Q: The target is a sigma-70 family RNA polymerase sigma factor from Sharpea.

Target sequence: MTIEDTRNYLNNYKALLDKIEYLEAKADGLKSPSFQAIRGYSTRNINDIMDDIGELVRKMEEIEDFIELLDNPSELLAIRYRYIDGMKLEDIAENMSYSVRSVAYFLSKGVKHLTDIANAEGLSLPCGTRARRK

Starting binder: QPPPRRRRRRRRRRLWRLQLAIYADYRRARRHARRRLARAAAARYDHHGGHHHHHSGVSRAYRRYLRIMRRYRRRLRRARKRVRR

This is the structural model for those sequences.
């Protein structure tokens, strides 16, 4: 496991959430009375969408559980602000009352610590089949 | 006298701890929602007569989990505004 692999895995969280929002909108559109009347759409298709959402939620839970392995609160919250909430470094720095450089330091240390933990415990990061090998 | 700097530092530490407390509440709520999701999934697996009724139980559990996450994000956003002040 490389540091870049860990970053790629953490970056998956936003993509998973975006996909869930897309699928929720799709499912809500399929429940429209006019759409159902025209096409006679089956509940099977809506259930398939919900199964897909469930799998995405499970993958999001795995990323959050991985982040929670961090012991340092500054690293933990900085990582969550960056990768879970999608905040830019300047905004994170303002919220944490740190310089941008200090936030970058906490993010770098957090990713390194998570990488070290993953290697020490033999964890395989499953969402990262496209993660870069280094 | 250092009171303005120390008072600002203490206030920011308190607001920082508020953010961690909101996160801790979220972790607890998420743990309960995950247990409900696991039970809903197990009920679907144990049912031999078909899948369609137990799909809606799983769907409700996932929607509840997402609402907990969205509530957490709102609470954290509000806390971040207070820290900025």
């Amino acid at each position: 496991m490389t540091i870049e692999d860990t970053r790629n895995y953490l970056n998956n969280y936003k993509a998973l959430l975006d996909k869930i929002e897309y699928l929720e909108a799709k499912a809500d559109g399929l429940k429209s009375p006019s759409f159902q009347a025209i096409r006679g759409y089956s509940t099977r298709n809506i259930n398939d969408i919900m199964d897909d959402i469930g799998e995405l939620v499970r993958k999001m839970e795995e990323i959050e559980d991985f982040i929670e392995l961090l012991d340092n609160p500054s690293e933990l919250l900085a990582i969550r602000y960056r990768y879970i909430d999608g905040m830019k470094l300047e905004d994170i720095a303002e919220n944490m009352s740190y310089s941008v450089r200090s936030v970058a330091y906490f993010l770098s240390k957090g990713v390194k610590h998570l990488t070290d933990i993953a290697n020490a415990e033999g964890l395989s990061l499953p969402c990262g089949t496209r993660a870069r090998r280094k | 006298q250092p009171p303005p700097r120390r008072r600002r530092r203490r206030r920011r530490r308190r607001l920082w701890r508020l953010q961690l407390a909101i996160y801790a509440d979220y972790r607890r709520a998420r743990r309960h929602a995950r247990r409900r999701l696991a039970r809903a999934a197990a009920a679907r697996y144990d049912h031999h007569g078909g899948h369609h009724h137990h799909h809606s139980g799983v769907s409700r559990a996932y929607r509840r989990y997402l609402r907990i996450m969205r509530r957490y994000r709102r609470r954290l956003r509000r806390a971040r505004k207070r820290v900025r002040r």

A: Every structure and outcome here is predicted by computation, and none is measured.

Q: The first round is R63M+R80I, both in the binder's second helix. What do these arginines touch, and what happens?

A: The starting design has no reliable placement on the target, so neither has contacts to report. The variant outperforms it in silico by a wide margin and becomes the working design. I80 rests against target N95, while M63 finds no consistent partner. Shedding charge from an arginine-rich helix may help it settle, but neither substitution can be credited alone.

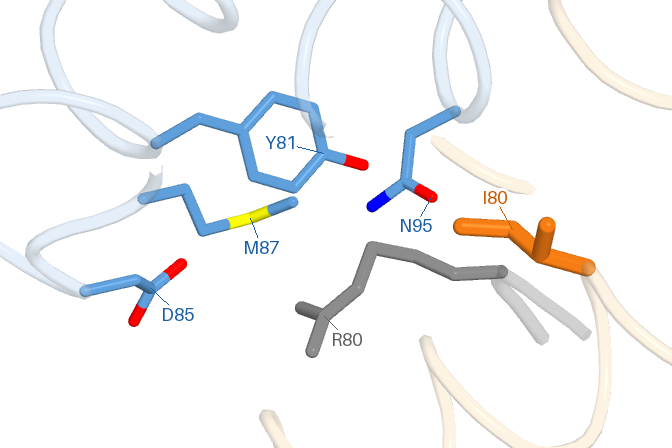
R80I near target Y81, D85, M87 and N95, with the old side chain gray, the new one orange and target residues blue. Only one of the repeated predictions is pictured each time, with dashes for its possible hydrogen bonds; only those that persist from model to model count as bonds in the text.

Q: Next is R84Q, near the end of that helix. Binder R84 lies against target E94 and forms a salt bridge with it. How does glutamine do?

A: It is predicted to weaken binding greatly, and no convincing pose remains. Glutamine is shorter and neutral, so the loss of the charge pair is the likely cause. R84 stays.

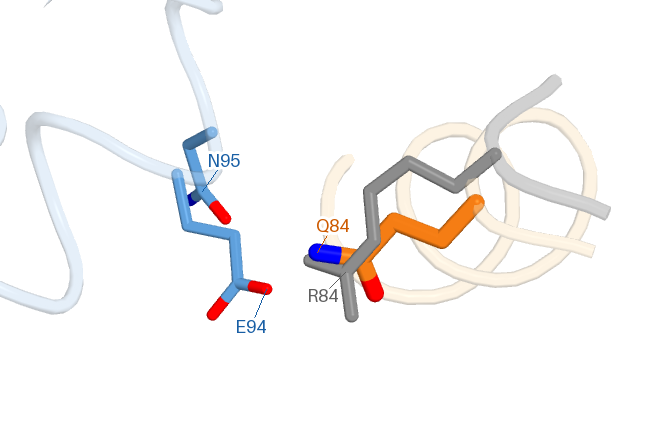
R84Q near target E94 and N95, with the variant overlaid on the earlier design's pose.

Q: What about H55F? Binder H55, in the second helix, only grazes target D51.

A: Expected affinity is about the same. The phenylalanine sits more fully against D51, but a nonpolar ring probably gains little beside a carboxylate. It is not adopted.

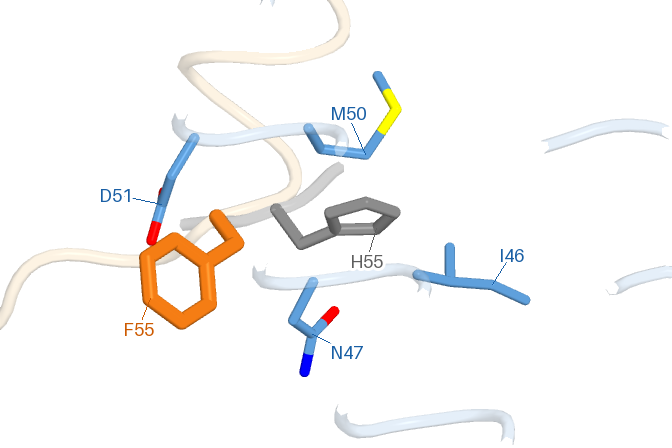
H55F with target I46, N47, M50 and D51.

Q: Binder L76, also in the second helix, leans on target Y81. What does L76W do?

A: It is predicted to destabilize the complex severely, leaving the binder without a dependable position. The space beside Y81 may fit leucine but not the much larger indole ring. The working design keeps L76.

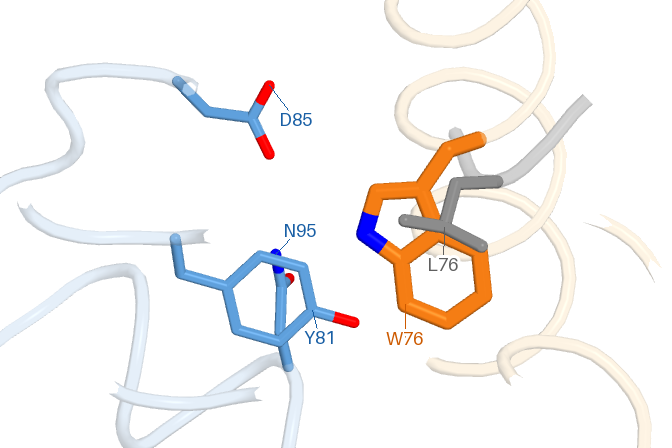
L76W with target Y81, D85 and N95.

Q: Further back along that helix, binder M69 contacts target L17. How does M69R fare?

A: This variant is expected to be a stronger binder, and it becomes the working design. R69 lies against target Y13 and hydrogen bonds to both Y13 and the backbone of target I84. Binder R73 gives up its own bond to that backbone and its packing against target D85. Arginine probably suits the site because its long stem can pack like methionine while its tip reaches polar partners.

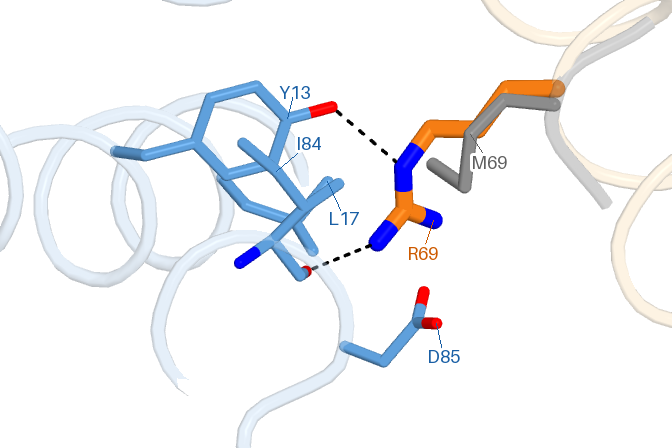
M69R with target Y13, L17, I84 and D85.

Q: Now H55R. In the working design, that histidine brushes target N47 and D51.

A: No real change in binding is predicted, so H55 remains. The arginine only skims D51 and forms no salt bridge, although binder Q19 picks up contact with target Y81. With a ring and a positive charge making equally little difference, position 55 looks peripheral.

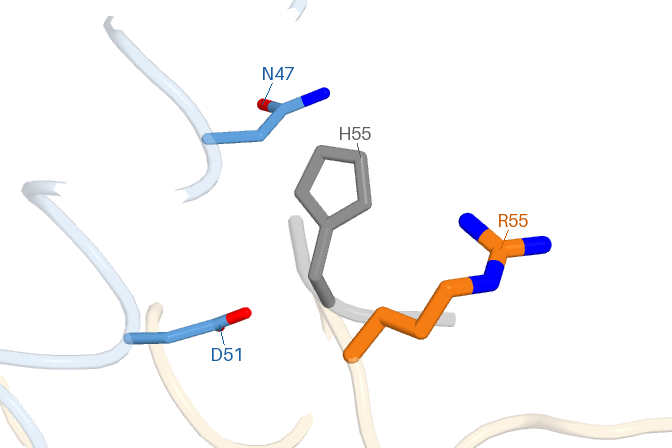
H55R with target N47 and D51.

Q: In the first helix, binder R11 has no lasting contact with the target. What comes of R11L?

A: The substitution is expected to enhance affinity and joins the working design. L11 nestles against S97 in a target loop, and binder Q19 gains contact with target Y81. A plausible reading is that leucine supplies a useful packing surface where arginine only added to a crowd of positive charges.

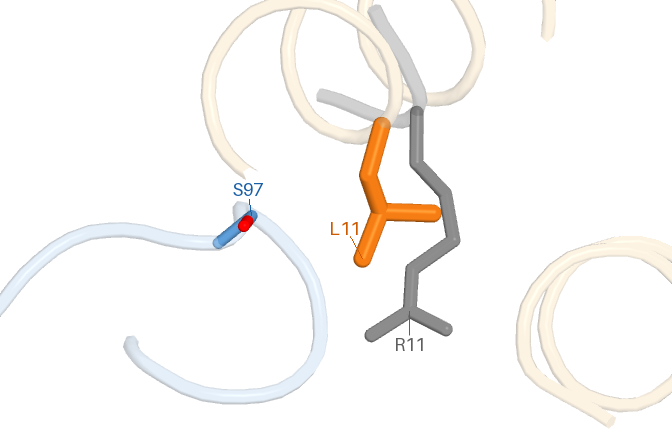
R11L beside target S97.

Q: Then R12Q+R30K, both in the first helix. Binder R12 hydrogen bonds to the backbone of target S97 and lies against Y98. Binder R30 forms salt bridges with target E61, E64, D65 and E68, and packs against E64.

A: The pair underperforms in silico and is dropped. Q12 keeps the backbone bond but rests on S97 instead of Y98. K30 pairs only with E64 and E68. Binder M63 also loses its packing with target I53, as does binder Y65 with target M60 and E64. Arginine's broad tip may span the acidic cluster better than lysine's, though the loss could come from either substitution.

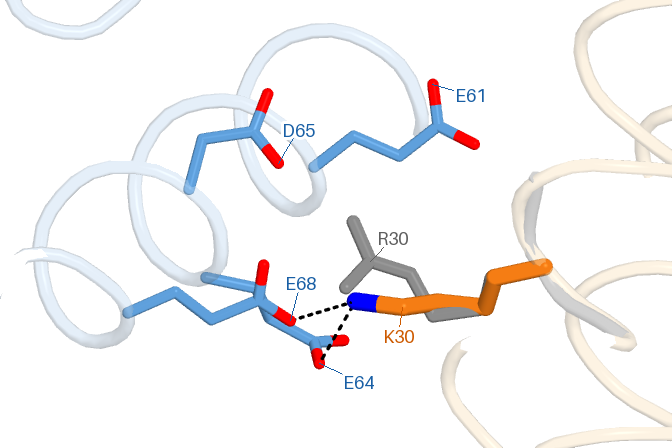
R30K with target E61, E64, D65 and E68.

Q: Binder Q19, in the first helix, touches target L77 and Y81 and hydrogen bonds to Y81. What is the result of Q19E?

A: It performs about equally in silico. Glutamate keeps the same packing and the hydrogen bond, which suggests that shape and reach matter more here than charge. The working design retains Q19.

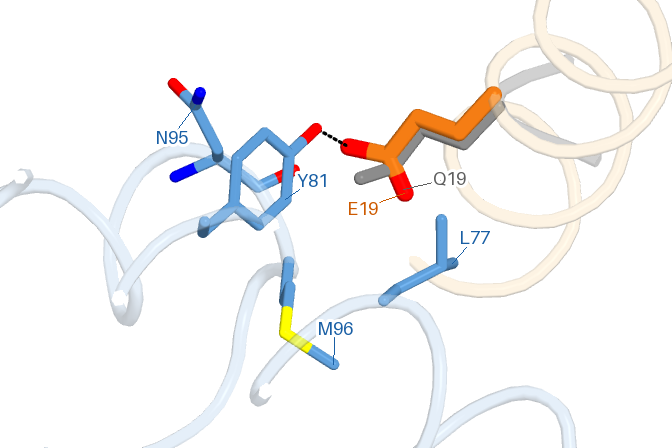
Q19E with target L77, Y81, N95 and M96.

Q: And Y72D? Binder Y72, in the second helix, makes only glancing contact with target R80.

A: A large drop in affinity is expected, with no trustworthy pose, so Y72 stays. Such a light contact does not explain the result. The ring might support the binder's own fold, and aspartate is generally a poor helix former.

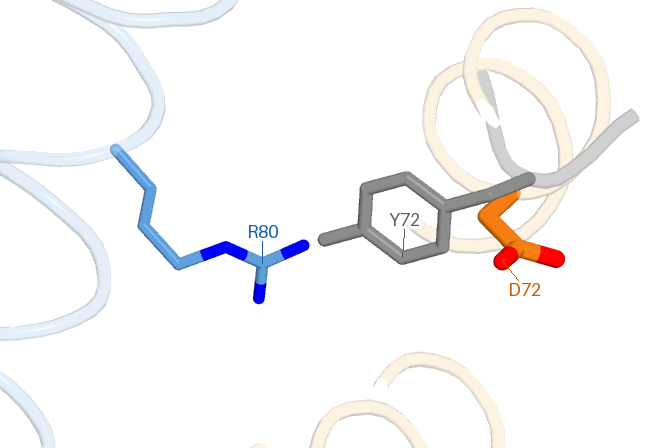
Y72D beside target R80.

Q: Binder Y62, in the same helix, sits against target G54. What does Y62F change?

A: The complex is predicted to be about as stable as before. F62 covers target G54 and V57, while binder M63 loses touch with target I53. The hydroxyl appears dispensable, but removing it brings no advantage, and the substitution is left out.

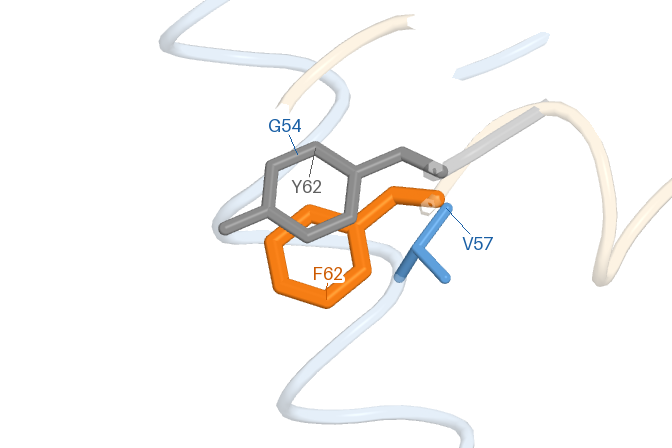
Y62F with target G54 and V57.

Q: What about Q19V, at the glutamine that contacts target L77 and hydrogen bonds to Y81?

A: Valine is expected to make a far weaker binder, one that cannot be placed with confidence. Glutamine and glutamate can both reach Y81 and accept a hydrogen bond. Valine is short, branched and nonpolar, and probably fails on both reach and chemistry. Q19 is kept.

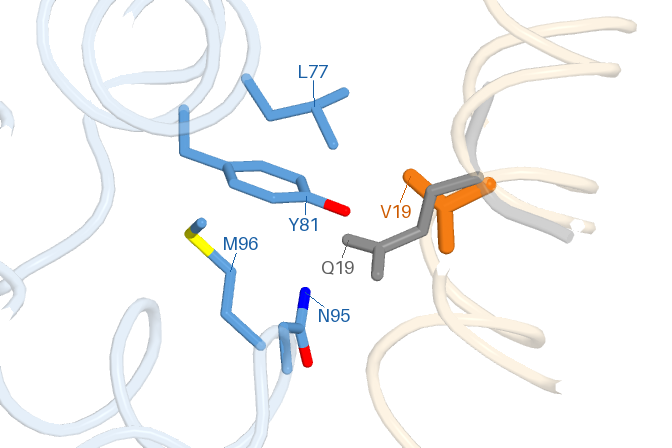
Q19V near target L77, Y81, N95 and M96, with the variant overlaid on the earlier design's pose.

Q: L20I+L66I alters both helices. Binder L20 rests on target P73 and L77, and binder L66 on target I20 and V57. How does it compare?

A: Predicted binding is essentially unchanged, and the pair is not carried forward. Binder I20 keeps the leucine's partners, but I66 has no stable contact. Binder W16 gains a hydrogen bond to target S74, binder Y62 gains one to target E24, and binder Y26 meets target R80. Meanwhile binder L11, Y62 and M63 lose their packing with target S97, G54 and I53, respectively. The gains and losses may simply cancel.

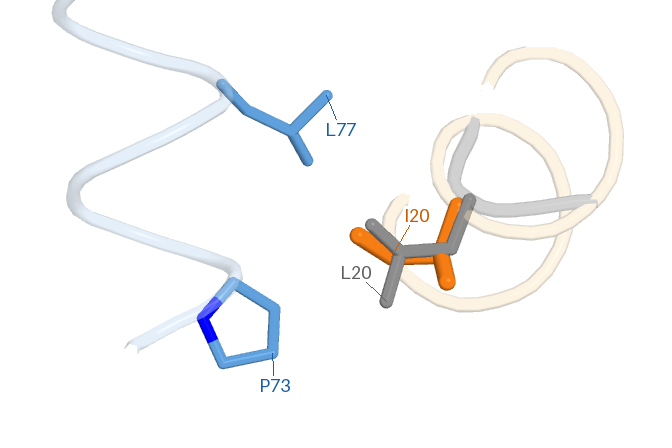
L20I with target P73 and L77.

Q: The same two leucines, with the same partners, are replaced in L20Q+L66I. What happens?

A: Expected affinity again holds roughly level, though the binder shifts on the target. Q20 hydrogen bonds to target R80, and I66 meets target E24. Binder Q19 trades its hydrogen bond with target Y81 for one with R80, while binder L15 and W16 gain packing with target M96 and L77, respectively. Binder Y23 loses its bond to target E68 and its contact with target L76. The interface seems able to rearrange around these side chains, and the working design stays as it is.

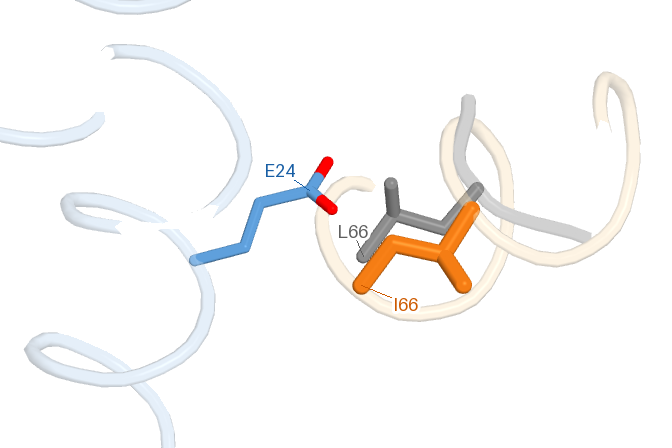
L66I beside target E24, with the old binder overlaid on the new pose.

Q: Binder Y65, in the second helix, hydrogen bonds to target Y13 and E64 and lies across V57, M60, E61 and E64. How does Y65A do?

A: It underperforms badly in silico and is discarded. Alanine just brushes V57 and E61, and binder L11 loses contact with target S97. Removing both the ring's broad surface and the hydroxyl's bonds very likely accounts for the drop.

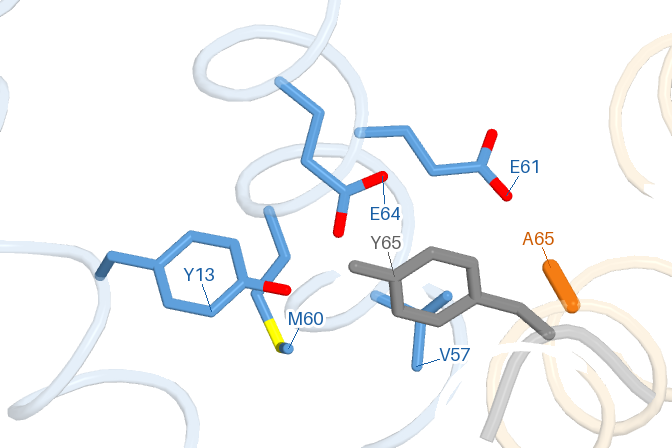
Y65A with target Y13, V57, M60, E61 and E64.

Q: What about L15A+L20F, in the first helix? Binder L15 lightly touches target E94, N95, M96 and S97, and binder L20 lies on target P73 and L77.

A: Together they are predicted to weaken binding sharply, and no credible pose emerges. Phenylalanine may be too bulky for a site that took isoleucine and glutamine, or alanine may remove support that L15 provided. The two effects cannot be separated, and neither substitution is kept.

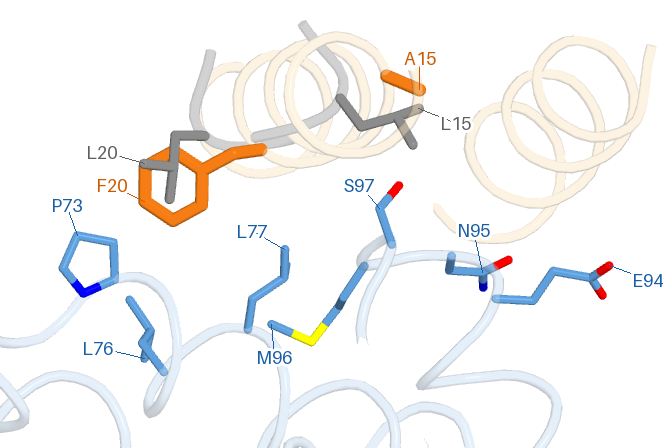
L15A+L20F with target P73, L76, L77, E94, N95, M96 and S97.

Q: Which design is best overall?

A: The one carrying R11L+R63M+M69R+R80I, which has a confidently modelled interface and far outperforms the starting binder in silico.

Its sequence is: QPPPRRRRRRLRRRLWRLQLAIYADYRRARRHARRRLARAAAARYDHHGGHHHHHSGVSRAYMRYLRIRRRYRRRLRRAIKRVRR

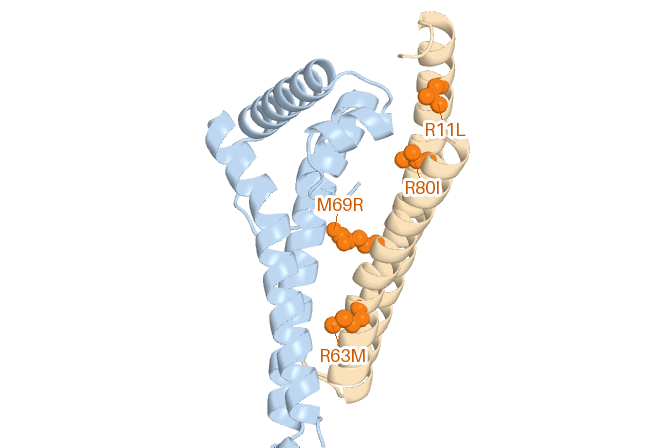
The whole final complex, with the target pale blue, the binder pale orange and side chains that differ from the start as orange spheres.

Q: What does this target want from a binder?

A: The predictions favor two helices that combine fitted packing with well-placed polar groups. On the first, binder R30 and R34 face the target's acidic patch of E61, E64, D65 and E68, with binder Y23 and Y26 hydrogen bonding alongside. They also favor a long hydrogen bond acceptor at binder position 19 for target Y81, and L11 and R12 against the target's S97 and Y98 loop.

On the second helix, the favored residues are tyrosine at 65, spanning target V57 to E64, and arginine at 69 and 84, reaching target Y13 and E94. Binder R73 pairs with target D85. Moderately sized nonpolar residues supply packing: binder M63 on target M50 and I53, binder L76 on target Y81, and binder I80 on target N95.

Binder positions 55 and 62 tolerate the replacements tried, as do 20 and 66 when given isoleucine or glutamine at 20 with isoleucine at 66. The predictions argue against stripping the ring from 65, removing the charge at 84, or placing tryptophan at 76, valine at 19 or aspartate at 72. They also disfavor the pairs R12Q+R30K and L15A+L20F.